Q: The target is a type II toxin-antitoxin system RelE/ParE family toxin from a Chloroflexia bacterium.

Target sequence: MQSNIRLIITPDAETDIRDILRYTQEQWGRPQRNAYFAVLKQAARRIQSFPEIGRERESGVREYALRHHVVLYRFEGDTVSILRVMHPRRLRD

Starting nanobody, numbered sequentially along the chain: EVQLVESGGGLVQAGGSLRLSCVASGITISNDMMAWYRQPPGNERDWVATIADGVTVYADSVKGRFTVSRDNAKNTLYLQMNSLEPEDTATYYCWDYDNEIWGQGTLVTVSS

Here is the predicted structure of the unmutated complex.
């Protein structure tokens, strides 16, 4: 039987992703928007498959870095919750 | 000067293969989000593929036939094109999303 790690995208993360994809589409068009959505989905799948892949920030909260964004997530029990998707500079403040 | 320079285009029969190169100078592209675009004669520039963060994503029309890769030692992005069709005839451009620069293009002509 496959591991049953559950993946949840929080409302805040959904909003972050929507804003990123809108910006991407405005700048480079729908095909690149769709391509970048695939990049973000793959990041979430990697976290689901390897929940401890991200750097631990505080108890239970981790960061998974991409070239242009950081995925902030929580891993508790058998659930991965994607909390935010943010520009790297915003996390340094 | 910062440049992307494509090469490897040419005339090929349908069913054939070509490998395009995009060599960067003045910048390092090893970790950049990069793409291939193509412009068929008399048409707009169309997206072909994007490579970012270890992920490659392809337009439906080329999926399974085209492969993007890069060689960091040569500061080069590649497009391997197999099973070429006349509809693949276009000028092919590489694009660097991080530095926002285009290459000059290389022409691929696929004859039936």

All structures and binding outcomes here are computed predictions, not measurements.

What happens in the first trial, with binder mutations D to G at position 32, Y to H at position 97 and D to T at position 98?

A: Predicted affinity falls sharply, and no reliable pose emerges. In the starting design, D32 in CDR1 and D98 in CDR3 form salt bridges with target R67. D98 also hydrogen-bonds to target H68, while Y97 lies against target W28 and hydrogen-bonds to Q32. Losing the acids may matter, but the effects cannot be separated.

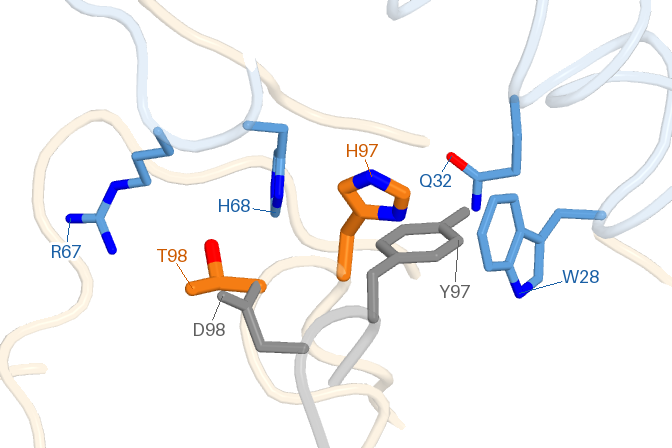
Y to H at position 97 and D to T at position 98, with old side chains gray, new ones orange, and target W28, Q32, R67 and H68 blue. Dashes in these pictures mark polar contacts in a single prediction; the text goes by what most predictions agree on, which may be fewer bonds.

Q: What about N to S at position 31 with A to G at position 52?

A: Computed binding goes far down, leaving the placement uncertain. Binder N31 reaches target R67 through a backbone hydrogen bond, which serine could also make, and A52 in CDR2 only grazes target V39. These contacts do not explain the drop.

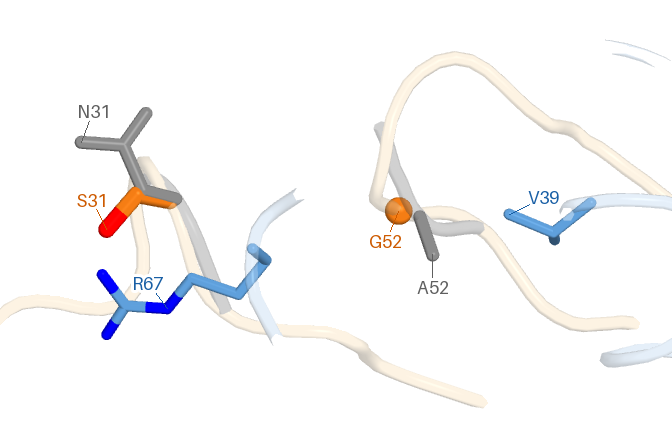
N to S at position 31 and A to G at position 52, overlaid on the earlier pose near target V39 and R67.

Q: And M to R at position 33, T to L at position 50 and D to G at position 53?

A: The set is predicted to be strongly deleterious, with no dependable structure. Binder M33 rests on target Y36 and H68, T50 hydrogen-bonds to target Q32, and D53 meets target R46, L66 and R67. Leucine lacks threonine's hydroxyl, and trading an acid for a base elsewhere probably suits this arginine-bearing surface poorly.

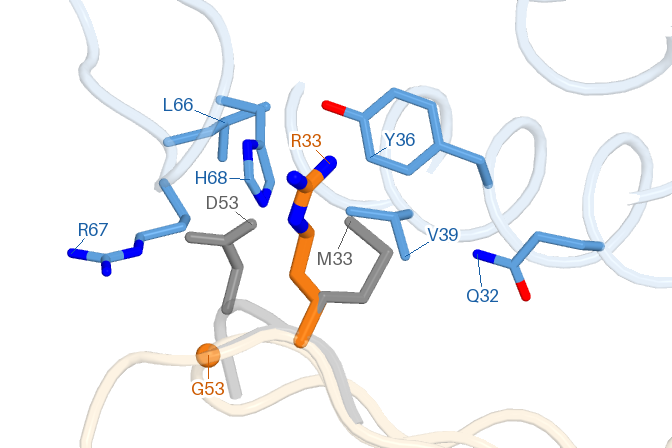
M to R at position 33 and D to G at position 53, overlaid on the earlier pose near target Y36, L66, R67 and H68.

Q: How does D to V at position 53 fare with Y to R at position 97?

A: Predicted affinity is much lower, and the pose is unresolved. Valine cannot reproduce binder D53's hydrogen bond to the backbone of target R67, and arginine puts a charge where a ring meets target W28. Either could contribute.

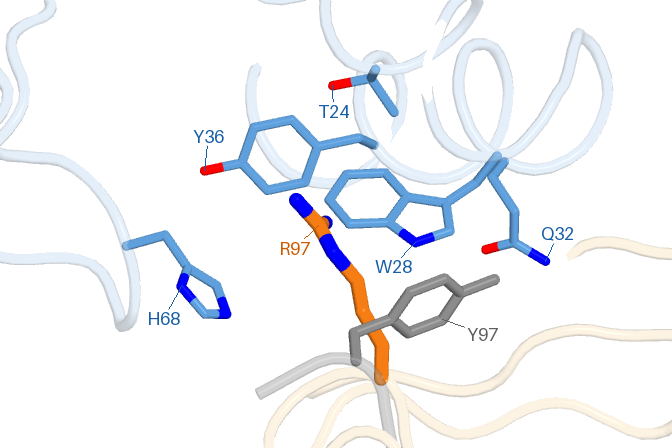
Y to R at position 97, near target W28, Q32, Y36 and H68.

Q: Next come D to N at position 32 and D to N at position 53.

A: The pair is computed to be highly unfavorable, and the binder finds no convincing placement. Asparagine keeps aspartate's size but not its charge, so position 32 cannot form a salt bridge with target R67. This suggests that negative charge matters at one or both positions.

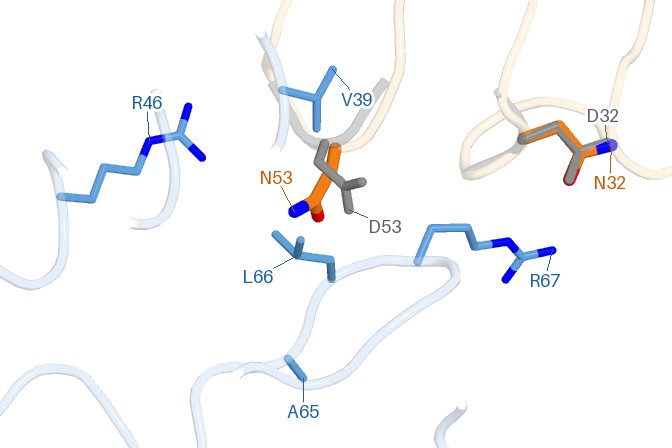
D to N at positions 32 and 53, overlaid on the earlier pose near target V39, R46, L66 and R67.

Q: What follows from M to Y at position 33, A to G at position 52 and V to E at position 55?

A: Computed binding goes down steeply, without a trustworthy pose. A rigid ring replaces flexible binder M33 beside target Y36, position 52 loses its methyl group, and a charge replaces V55 against target V39 and Q42. No single cause stands out.

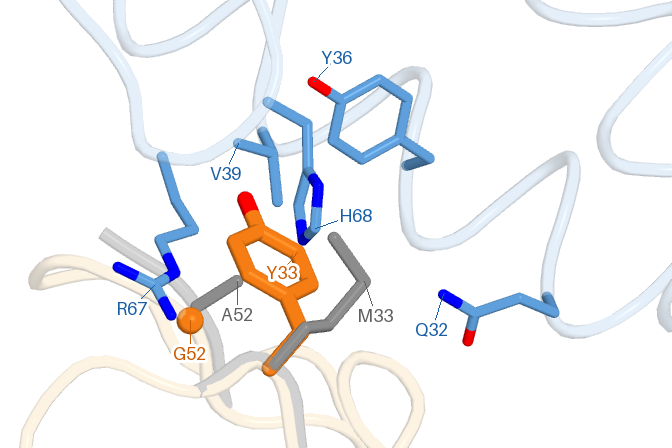
M to Y at position 33 and A to G at position 52, overlaid on the earlier pose near target Y36, V39 and H68.

Q: What does Y to A at position 97 do alone?

A: Predicted affinity falls a long way, and the complex cannot be modelled with confidence. Alanine has neither a ring to cover target W28 nor a hydroxyl for Q32. The starting design appears to rely on these contacts.

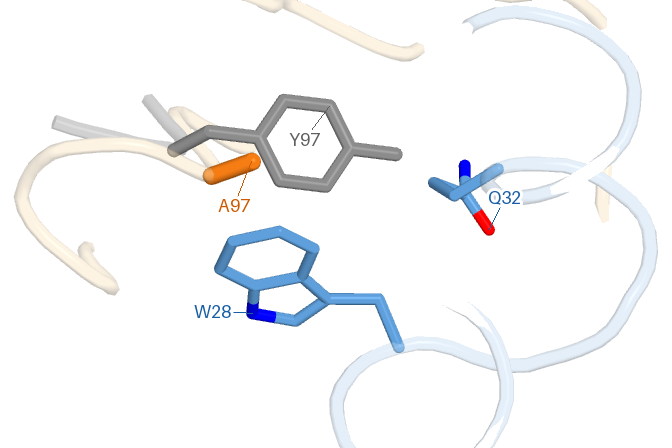
Y to A at position 97, beside target W28 and Q32.

Q: And D to E at position 53 alone?

A: It is predicted to be strongly deleterious. Binder E53 keeps the hydrogen bond to target R67's backbone and touches V39 and L66, but the bond to R46 disappears. Binder T50 gains contact with target A35, while N31, M33 and W47 lose their contacts with target R67, H68 and A35, respectively. The longer side chain may shift this particular design's fit.

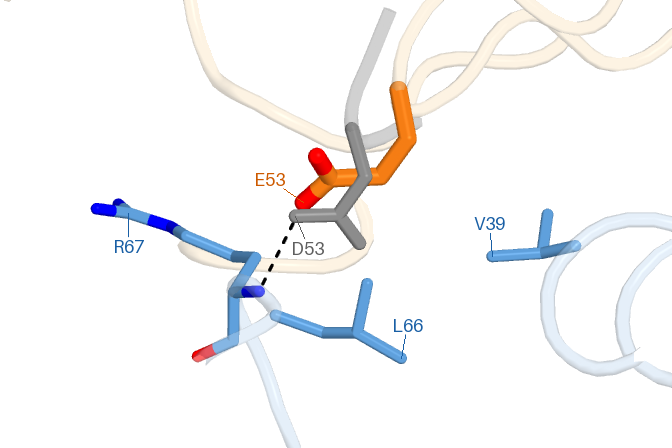
D to E at position 53, beside target V39, L66 and R67.

Q: What about D to E at position 32, Y to P at position 97 and D to Y at position 98?

A: Predicted affinity is higher, and this becomes the running best. Binder E32 lies along target R67 and H68, hydrogen-bonding to H68. P97 presses against target W28 and adds a backbone hydrogen bond to it, while Y98 gives up D98's salt bridge to pack on W28 and H68.

Binder T28 and S30 replace N31 as backbone partners for target R67, M33 trades target H68 for Q32, and W47 leaves target A35. The ring at 98 may compensate for the one removed at 97, though no mutation can be credited alone.

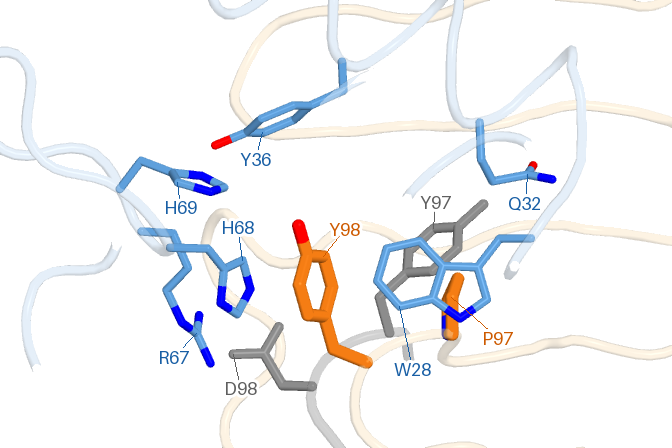
D to Y at position 98 and Y to P at position 97, near target W28, Q32, R67 and H68.

Q: On that design, what does V to I at position 57 do?

A: Computed binding goes up, so the mutation is carried forward. In CDR2, valine touches target A35, whereas isoleucine also reaches P31. The extra carbon probably covers more of this nonpolar patch of helix.

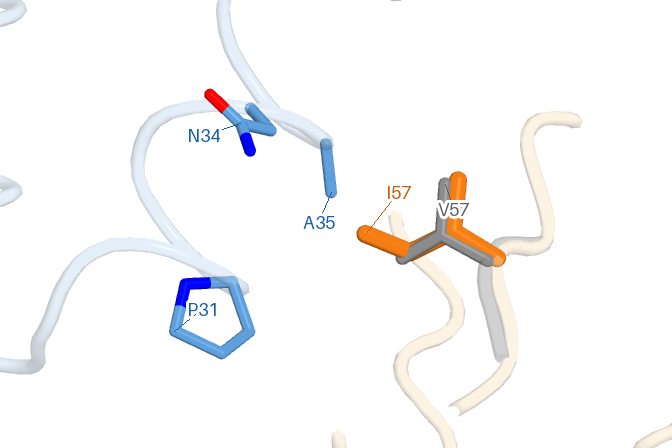
V to I at position 57, beside target P31, N34 and A35.

Q: How about M to H at position 33?

A: Predicted affinity is far lower than for the running best. Histidine still touches target Y36 and now hydrogen-bonds to Q32. However, binder E32 stops packing on target H68, I57 leaves P31, and P97 loses its bond to W28. A stiff ring seems to fit less well than methionine, despite the new hydrogen bond.

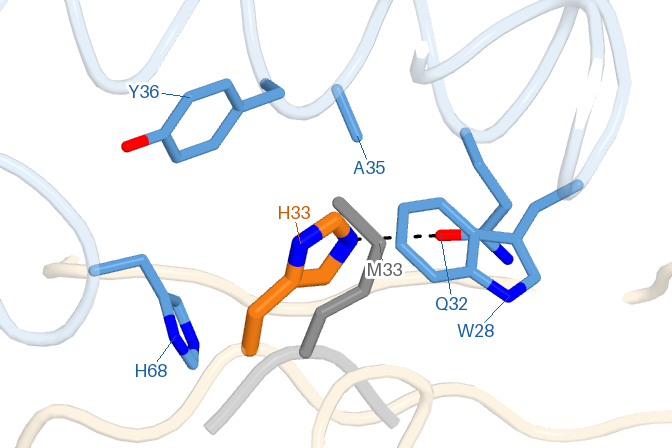
M to H at position 33, near target W28, Q32, Y36 and H68.

Q: And A to G at position 52 by itself?

A: It is computed to be very unfavorable, with no reliable pose. Binder A52 only brushes target A35 and V39, so the contacts explain little. Glycine may loosen CDR2, which would also fit both earlier trials containing this mutation.

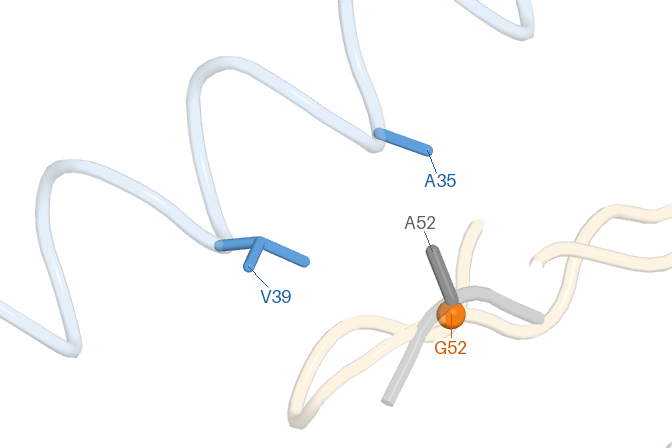
A to G at position 52, overlaid on the earlier pose near target A35 and V39.

Q: What comes of V to F at position 55?

A: Predicted affinity falls heavily, and the binding mode is uncertain. In the running best, V55 sits against target A38 and V39. Phenylalanine is also hydrophobic, but may be too bulky so close to the helix.

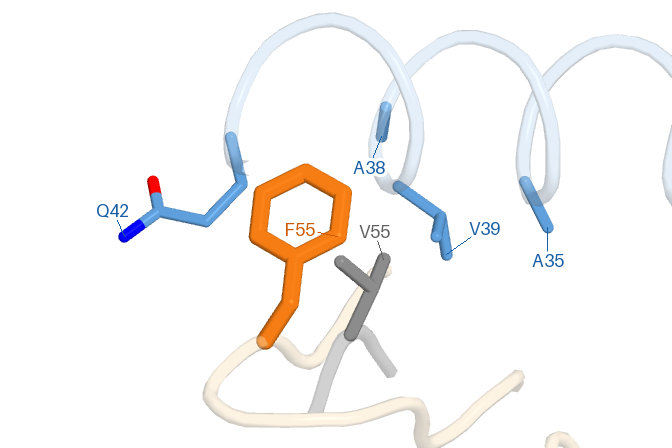
V to F at position 55, near target A35, A38, V39 and Q42.

Q: Next are A to P at position 35, T to S at position 50 and P to L at position 97.

A: Computed binding goes far down, and no credible pose remains. Binder A35 scarcely reaches target Q32, but proline could distort its strand. Serine lacks the methyl group of T50, which touches target A35, and leucine removes the backbone constraint of P97 beside target W28. Any of these could be responsible.

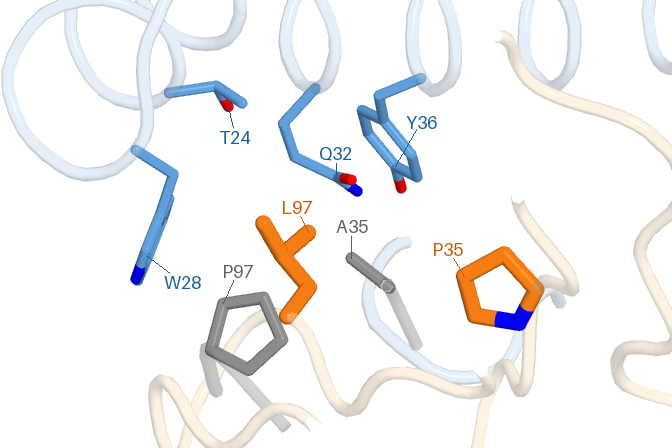
P to L at position 97 and A to P at position 35, near target W28, Q32 and Y36.

Q: What about E to Y at position 32 with T to Q at position 50?

A: Together they are predicted to be severely deleterious, leaving the pose in doubt. In the running best, E32 forms a salt bridge with target R67, which tyrosine cannot make. Glutamine may also be too long to copy T50's hydrogen bond to target Q32.

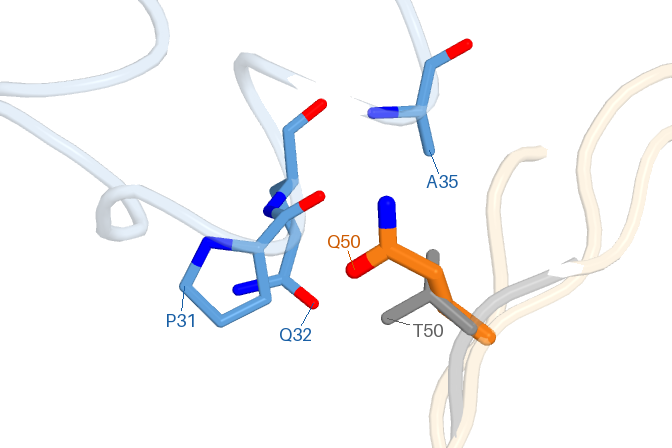
T to Q at position 50, overlaid on the earlier pose near target P31, Q32 and A35.

Q: And D to E at position 53 with G to E at position 54?

A: Predicted affinity rises, giving a new running best. Binder D53 by now contacts only target V39, and E53 adds packing on L66 and a hydrogen bond to R67's backbone. G54 has no stable partner, whereas E54 forms a salt bridge with target R46.

E53 alone lowers predicted affinity in the starting design, where the bond to R46 is lost. Engaging R46 from position 54 may offset that, but the background also differs, so the gain belongs to the pair.

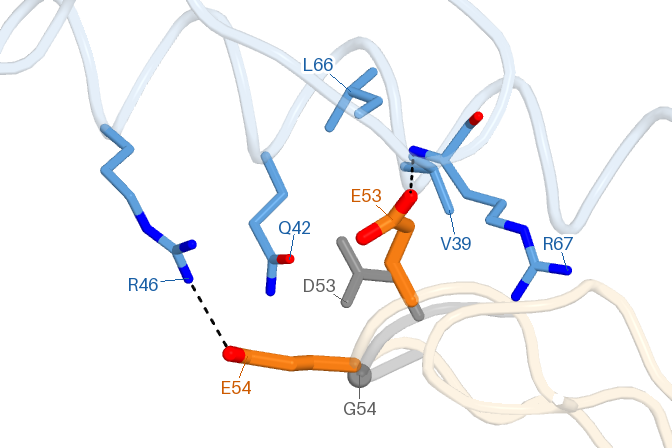
D to E at position 53 and G to E at position 54, near target V39, R46, L66 and R67.

Q: What happens with E to D at position 32, E to H at position 54 and P to Y at position 97?

A: Predicted affinity is much lower, with no dependable placement. Histidine gives up the acid facing target R46, aspartate has less reach toward R67 and H68, and tyrosine might crowd binder Y98 beside target W28. D32 and Y97 both occur in the starting design, so their fit may depend on their neighbors.

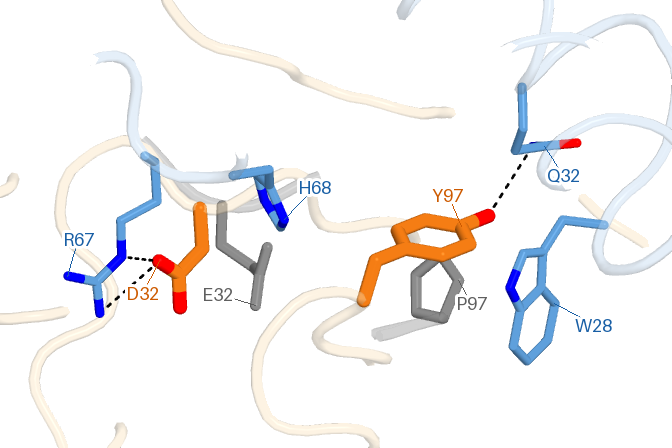
E to D at position 32 and P to Y at position 97, near target W28, Q32, R67 and H68.

Q: How does T to I at position 50 fare?

A: Computed binding goes down. Isoleucine packs against target P31, Q32 and A35, but cannot make threonine's hydrogen bond to Q32. The wider contact apparently does not repay that loss.

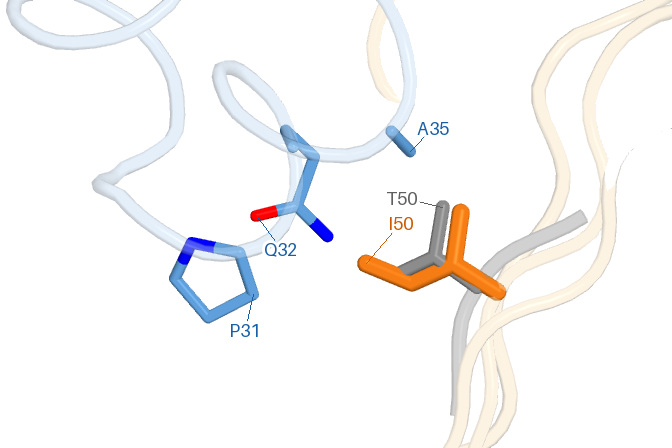
T to I at position 50, beside target P31, Q32 and A35.

Q: And M to F at position 33 with Y to L at position 98?

A: The pair is computed to be strongly unfavorable, and its pose is unreliable. Phenylalanine puts a ring where binder M33 fits against target Q32 and Y36, while leucine removes Y98's broad face from target W28 and H68. Both are plausible costs.

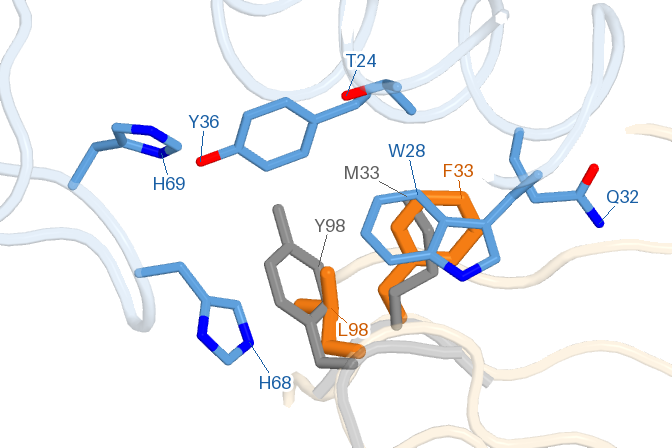
Y to L at position 98 and M to F at position 33, near target W28, Q32, Y36 and H68.

Q: Which design is best overall?

A: The one carrying E32, E53, E54, I57, P97 and Y98. Its predicted affinity is far higher than the starting design's, and its interface is modelled with confidence.

Final sequence: EVQLVESGGGLVQAGGSLRLSCVASGITISNEMMAWYRQPPGNERDWVATIAEEVTIYADSVKGRFTVSRDNAKNTLYLQMNSLEPEDTATYYCWDPYNEIWGQGTLVTVSS

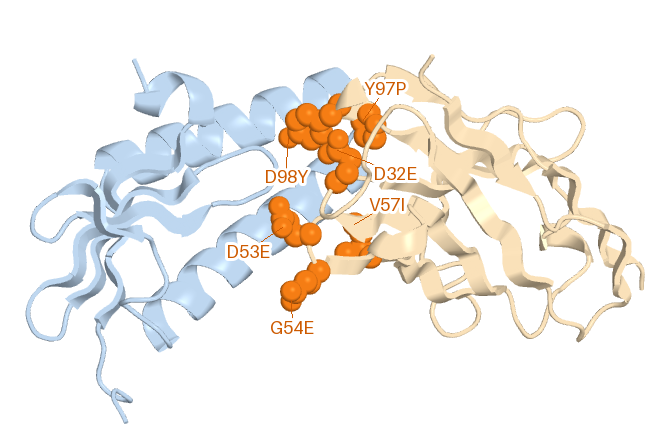
The whole final complex, with the target pale blue, the binder pale orange, and side chains that differ from the start as orange spheres.

Q: What does this target want from a binder?

A: The predictions favor acids facing its arginines: binder E32 at target R67 and H68, and E54 at R46, paired with E53 reaching R67's backbone. The backbone of binder T28 and S30 also holds R67.

Around target W28, they favor ring-shaped side chains, here W95, P97 and Y98. Target Q32 takes hydrogen bonds from the hydroxyls of binder T50 and Y37, with flexible M33 alongside it and Y36. The helix face spanning target P31, A35, A38 and V39 suits modest aliphatic groups, V55 and I57, with framework W47 also on P31.

As single mutations, glycine at 52, histidine at 33, phenylalanine at 55 and isoleucine at 50 all lower predicted affinity, as does alanine at 97 in the starting design. Combinations that remove the acids also fare badly in the predictions, and positions 53 and 97 are best judged together with their neighbors.